The target is the chemotaxis protein CheW from Gallaecimonas, a member of the adaptor family that couples bacterial chemoreceptors to the kinase CheA. Its binding site here consists mostly of strands, bordered by loops and a short helical segment.

Target sequence: MECLTFLLGKERFAVDILRVREIRVWSPPTRLPAVPAYVSGVINLRGMIVPILDLRQRFGLGERQYDANTVTLILGNGEERLMGLVVDAVADVLALADQDRVATRLGHSAVLPFLQYLVRHQKQVVAVLDVDALMDLDKVPNLEDGHAA

Starting minibinder, 94 residues: DFFFFKNFDFKDFFEYFKKEQNLDPEIRKALRRIFRAFEKVRKKGRKAKSKKEKQEVKREFLDLIRSAFKSKIPKKIQAVFLSIVFSELIKLLQ

Predicted structure:
Amino acid sequence: MECLTFLLGKERFAVDILRVREIRVWSPPTRLPAVPAYVSGVINLRGMIVPILDLRQRFGLGERQYDANTVTLILGNGEERLMGLVVDAVADVLALADQDRVATRLGHSAVLPFLQYLVRHQKQVVAVLDVDALMDLDKVPNLEDGHAA
Amino acid sequence: DFFFFKNFDFKDFFEYFKKEQNLDPEIRKALRRIFRAFEKVRKKGRKAKSKKEKQEVKREFLDLIRSAFKSKIPKKIQAVFLSIVFSELIKLLQ
Repeated sequence: MECLTFLLGKERFAVDILRVREIRVWSPPTRLPAVPAYVSGVINLRGMIVPILDLRQRFGLGERQYDANTVTLILGNGEERLMGLVVDAVADVLALADQDRVATRLGHSAVLPFLQYLVRHQKQVVAVLDVDALMDLDKVPNLEDGHAA
Repeated sequence: DFFFFKNFDFKDFFEYFKKEQNLDPEIRKALRRIFRAFEKVRKKGRKAKSKKEKQEVKREFLDLIRSAFKSKIPKKIQAVFLSIVFSELIKLLQ
């Protein structure tokens, strides 16, 4: 499986590259009222209202200043639903094999609901995320399709 | 911002960033090279019919993505290029 890797702090994560629709240099989204802090807001992407989530905040990995490396990954689940994830930097494209999987305990319990599996690559542990779990808006309080600003 | 719903060719893409970024000649050269390689792979992908042909084109798109990451091309320009590649990759595999 080919994955796009990205950083949140010093931690490495990956998503199936076929779920990535677009990469954008970060710009502040339109804020929404009464949503969890990790919901940064929404953007208008070619007429579609796309919710933007800050993965550092969602995973409890601290805060950082936004800079020139900060990007928004636009993910899709089929044809109609998009979601943006703010990450610290995009890093690489990897081909991951089953023999690379490890059973190492992940230290950040907030990641576990979204974890597909862990792999070792070049002496680093990479957390492969379940994109469908990440995009499940039923798990995000007060955020539904069409809840646009 | 860059509009992805229009068919940008290399000339439009290059001229847009030339005006906006005042690009160093080395970066312009790298951008021209990678975009020419992209155009060849895109044409090949549009003609690919068999699973084997599509897998070969997929591998070539992934190599372009890796080349962009290793290049001296600025991150903003890389992001636009990668988004164009992702769009083509999705079309190939549908």

In the starting design, helix 3 lies against target Glu2, Leu4, Ile17, Val90, Asp92 and Val93, while helix 4 follows the target from Ile17 to Val25. All structures and binding outcomes here are computed, and none is measured. Each mutant is compared with its parent, the best design so far.

L62A+L93A is predicted to bind far more weakly than the starting design, which remains the parent. Binder Leu62 in helix 3 rests against target Glu2 and Ile17, and binder Leu93 in helix 4 covers target Leu18. With both cut back to alanine, no reliable complex emerges, probably because too much hydrophobic surface is gone.

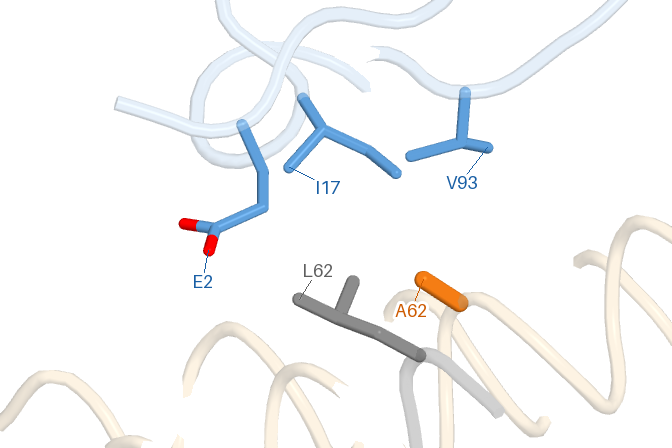
L62A beside target Glu2, Ile17 and Val93, with the old side chain gray, the new one orange and target residues blue. Here and below, any dashes link polar atoms that lie close in one sampled model; the text follows the consensus of the predictions, so the two can differ.

K75I+F86L outperforms the parent in silico, and both helix 4 replacements are carried forward. Binder Leu86 keeps the phenylalanine's contacts with target Ile17, Val20 and Ile23 but lets go of Arg21. Binder Ile75, like the lysine, only grazes the target, while binder Arg66 gains a hydrogen bond to the backbone of target Val93. Leucine may suit its aliphatic neighbors better, though neither replacement is tested alone.

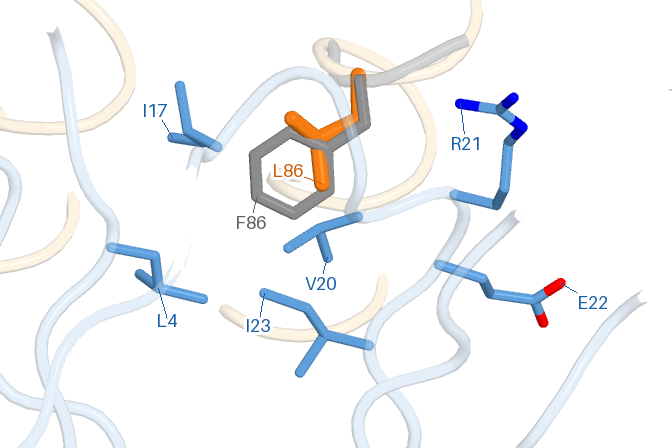
F86L among target Ile17, Val20, Arg21 and Ile23.

With F2I+R66F, predicted binding is far weaker, and the parent stays. Binder Phe2, in the N-terminal loop, leans on target Arg24, and binder Arg66 in helix 3 both touches and hydrogen-bonds to target Val93. The mutant cannot be placed with confidence, leaving it unclear which replacement does the damage.

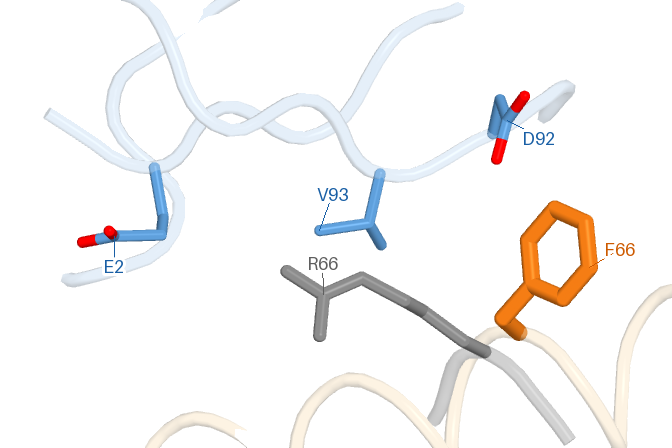
R66F near target Glu2, Asp92 and Val93.

The mutant R66Y+I75M underperforms in silico and is dropped. Binder Tyr66 preserves the hydrogen bond to target Val93, Met75 of the binder settles against target Val71 and Val90, and binder Asp1 gains a salt bridge to target Arg24. Binder Leu62, however, loses target Ile17, which may outweigh those gains.

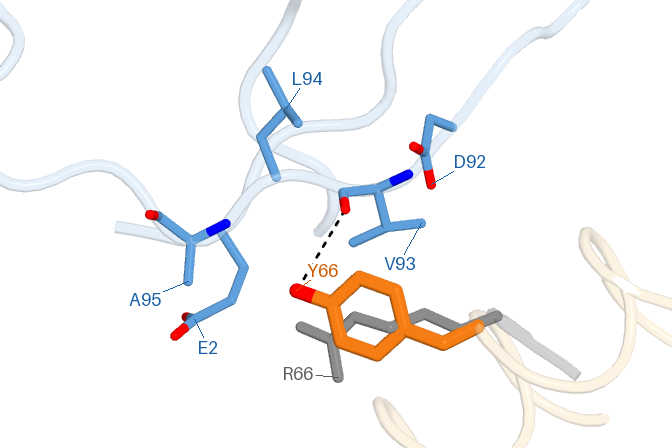
R66Y near target Glu2, Asp92 and Val93.

R66P+F69W is predicted to bind much more weakly and is discarded. In the parent, binder Arg66 bonds to target Val93, and binder Phe69 sits against target Leu4, Val90 and Asp92. The mutant has no dependable placement. Proline may distort helix 3, and tryptophan may be too large for this strand surface.

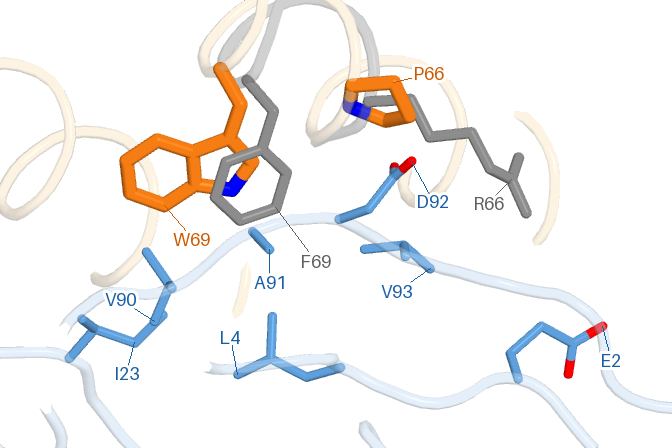
R66P+F69W laid onto the parent's pose, near target Leu4, Val90, Asp92 and Val93.

F5Y+F69L is predicted to bind much more tightly and becomes the parent. Binder loop position 5 has no lasting target contact before or after. In helix 3, Leu69 retains target Val90 and Asp92 but no longer reaches target Leu4. A smaller side chain may let the helix seat more comfortably, although the contacts alone do not explain so large a gain.

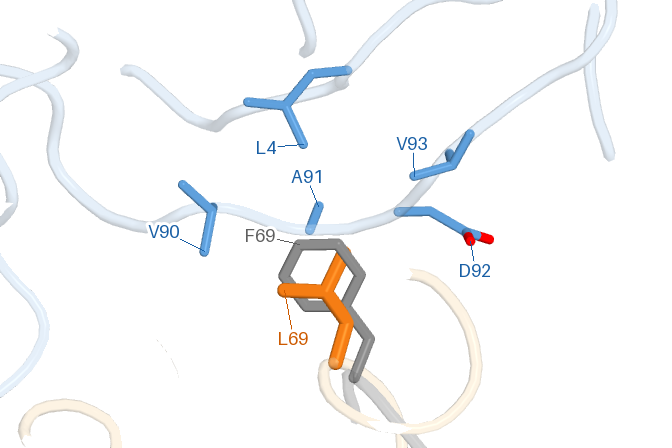
F69L beside target Leu4, Val90 and Asp92.

K49R+I90F leaves predicted binding essentially unchanged, so the parent stands. Binder loop position 49 makes no steady target contact with either side chain. In helix 4, Phe90 lies against target Arg21 as isoleucine does, and binder Phe4 picks up target Glu22. The added bulk brings no evident benefit.

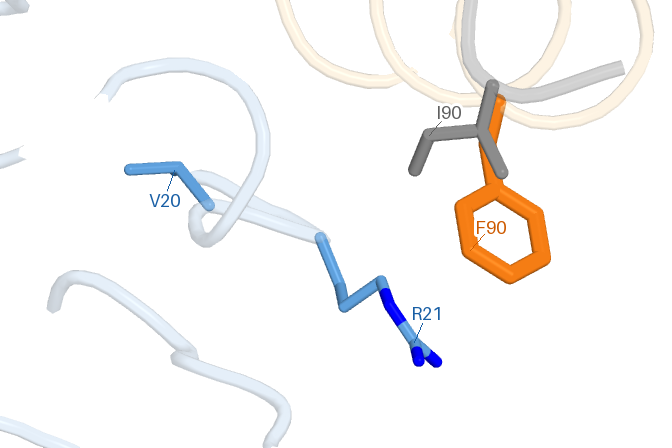
I90F beside target Val20 and Arg21.

In silico, R66E+L86M underperforms the parent and is not kept. Binder Glu66 only brushes target Val93 and loses the backbone hydrogen bond, consistent with a carboxylate being unable to donate one. Binder Met86 meets the same target residues as leucine, Ile17, Val20 and Ile23, but its flexibility could carry a cost of its own.

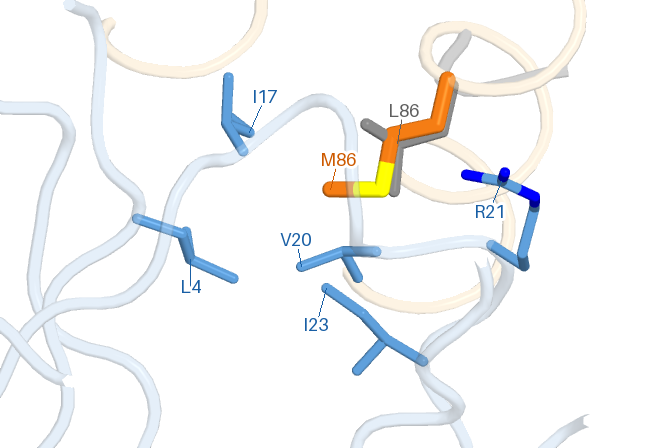
L86M among target Ile17, Val20 and Ile23.

Predicted binding weakens sharply with L62E+S83P, which is set aside. In the parent, binder Leu62 contacts target Glu2 and Ile17, while Ser83 in helix 4 touches target Glu22 and hydrogen-bonds to the backbone of target Ile23. No convincing complex is found for the mutant. Glutamate would bring a negative charge toward target Glu2, and proline would remove the serine hydroxyl and could kink the helix.

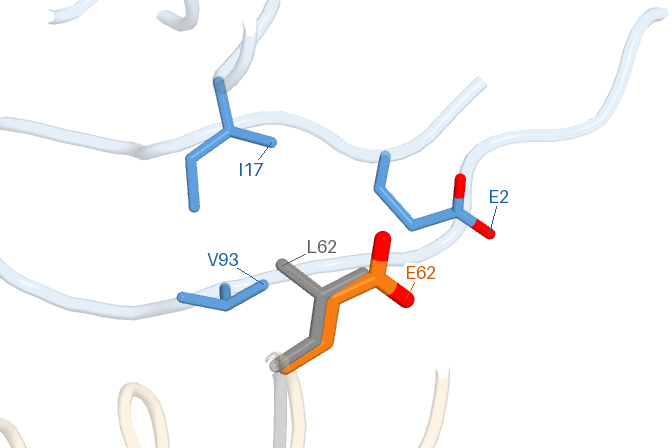
L62E beside target Glu2, Ile17 and Val93.

I65L+S83W underperforms by a wide margin in silico, and the parent is retained. Binder Trp83 still touches target Glu22 but lacks the hydrogen bond to target Ile23, which also loses contact with binder Ala79. In helix 3, position 65 shifts from target Val93 to Ile17, and binder Leu62 picks up target Val93. The bulky indole may be pushing the binder out of position, though I65L could contribute.

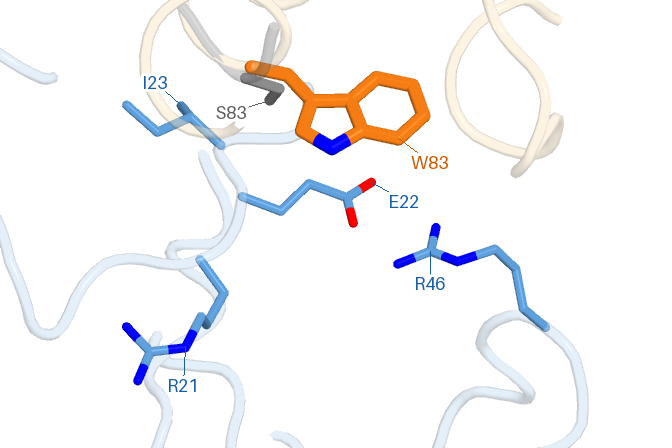
S83W near target Arg21, Glu22, Ile23 and Arg46.

The mutant D1E+L86R is predicted to bind far more weakly and goes no further. Binder Arg86 forms hydrogen bonds to the backbone of target Leu18 and Val20, but abandons target Ile17 and Ile23 and brings its charge close to target Arg21. Binder Glu1 loses the aspartate's salt bridge to target Arg24, and several other contacts rearrange. The new hydrogen bonds apparently cannot repay the lost contacts and the repulsion.

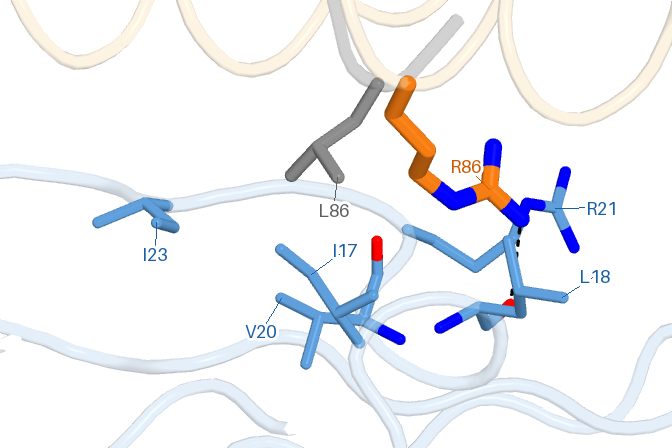
L86R among target Ile17, Leu18, Val20, Arg21 and Ile23.

F4Y+L89I performs about as well as the parent in silico and is not adopted. Tyr4 in the binder's loop keeps the ring contact with target Arg46 and adds a hydrogen bond to it. In helix 4, Ile89 only skims target Leu18, which leucine contacts properly. The effects may cancel, or both may be small.

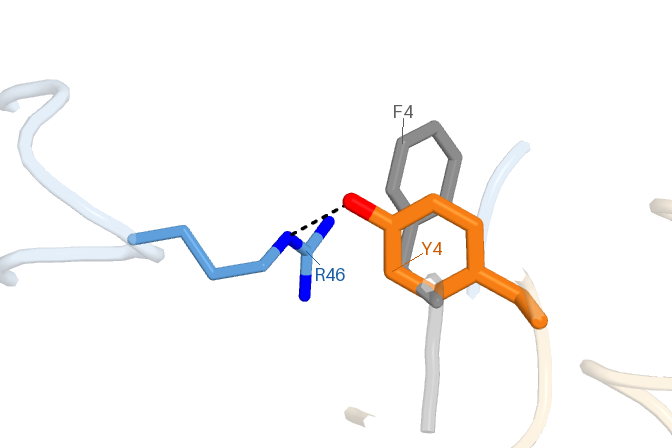
F4Y beside target Arg46.

A30T+F81L makes no appreciable difference to predicted binding, and the parent stays. Binder positions 30, in helix 2, and 81, in helix 4, have no persistent target contact before or after replacement, which probably explains their tolerance.

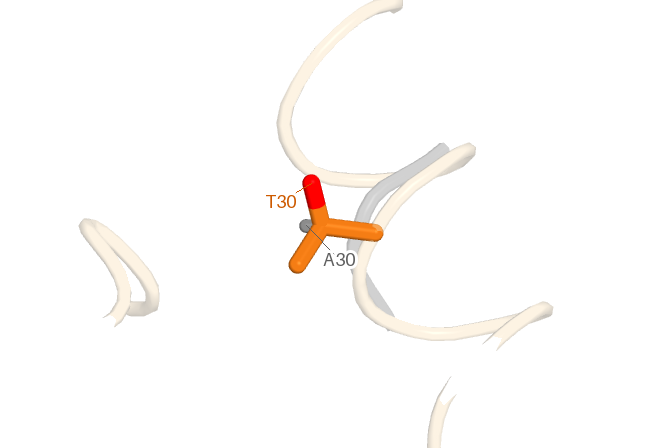
A30T, with no target residue close enough to be drawn.

With K76L+S83M, the design underperforms heavily in silico and is dropped. In the parent's helix 4, Lys76 lies across target Val25 and Ser83 bonds to the backbone of target Ile23. The mutant finds no reliable position. Methionine is longer than serine and has no hydroxyl, making it a plausible cause, though K76L may share the blame.

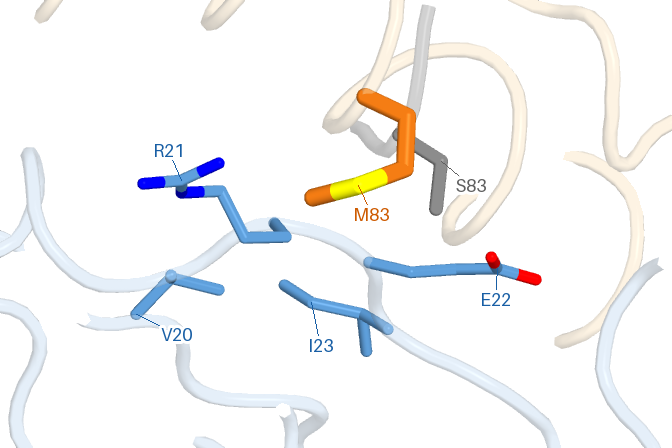
S83M near target Val20, Arg21, Glu22 and Ile23.

Y5K+L93Y is predicted to bind about as tightly as the parent, which is kept. Binder Tyr93 covers target Leu18 as leucine does, while binder Lys58 and Leu62 add packing against target Glu2 and Val93, respectively. Binder position 5 still makes no steady contact. Its tolerance of lysine hints that the earlier gain from F5Y+F69L owes more to F69L.

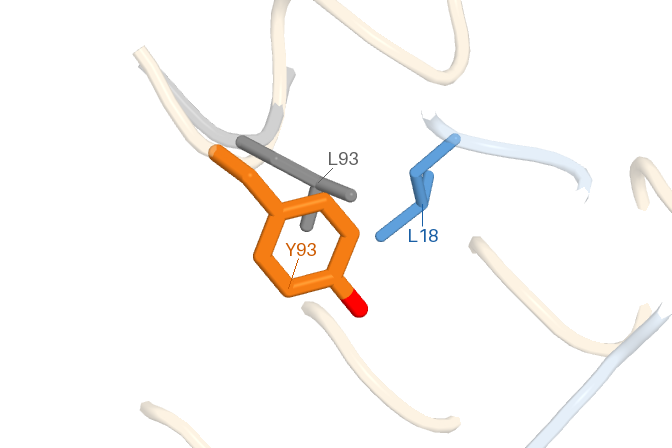
L93Y beside target Leu18.

For S83Y+L86I, predicted binding is much weaker, and neither replacement is retained. Binder Ser83 and Leu86 both engage target Ile23 in the parent, whereas the mutant's placement is uncertain. Tyrosine probably holds its hydroxyl too far out to reproduce the serine's hydrogen bond, and isoleucine, branched closer to the backbone, may fit differently from leucine.

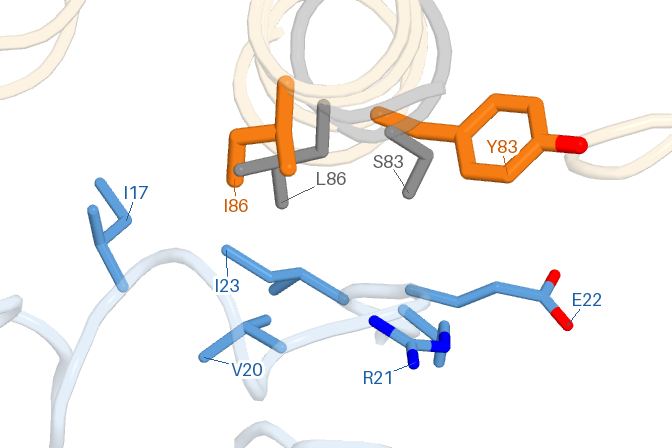
S83Y+L86I among target Ile17, Val20, Glu22 and Ile23.

R66N+L86M underperforms in silico, leaving the parent in place. Binder Asn66 keeps the hydrogen bond to target Val93, and binder Met86 keeps target Ile17, Val20 and Ile23, so the contacts offer no clear explanation. Sharing L86M with R66E+L86M casts suspicion on methionine, but both mutants also give up binder Arg66.

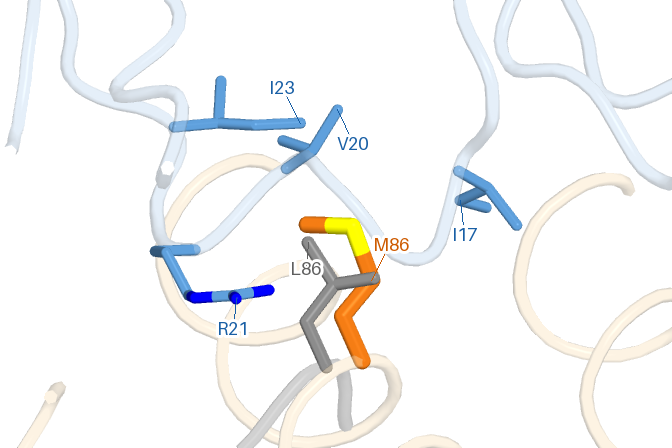
L86M among target Ile17, Val20, Arg21 and Ile23.

The best design overall is F5Y+F69L+K75I+F86L. It is predicted to bind far more tightly than the starting design, with a confidently modelled interface.

Final sequence: DFFFYKNFDFKDFFEYFKKEQNLDPEIRKALRRIFRAFEKVRKKGRKAKSKKEKQEVKREFLDLIRSALKSKIPIKIQAVFLSIVLSELIKLLQ

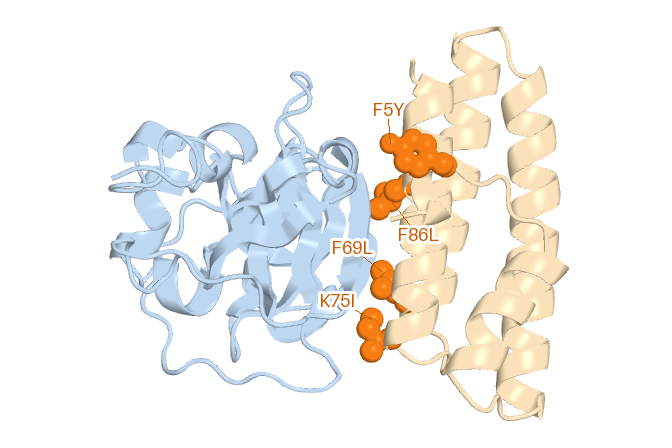
The whole final complex, with the target pale blue, the binder pale orange and side chains that differ from the start as orange spheres.

The predictions favor a binder whose helices 3 and 4 present medium-sized aliphatic side chains: Leu62 against target Ile17, Ile65 against target Val93, Leu69 against target Val90 and Asp92, and Leu86 against target Ile17, Val20 and Ile23. They also favor a small hydrogen-bonding serine at binder position 83 and arginine at 66, which reach the backbone of target Ile23 and Val93, respectively. Binder Asp1 and Lys58 add salt bridges to target Arg24 and Glu2, while binder positions 90 and 93 accept aromatic rings without evident gain.

Because replacements come in pairs, individual preferences remain inferences. With that caution, the predictions argue against bulk at binder position 83, positive charge or methionine at 86, alanine or negative charge at 62, tryptophan at 69, and proline within either interface helix.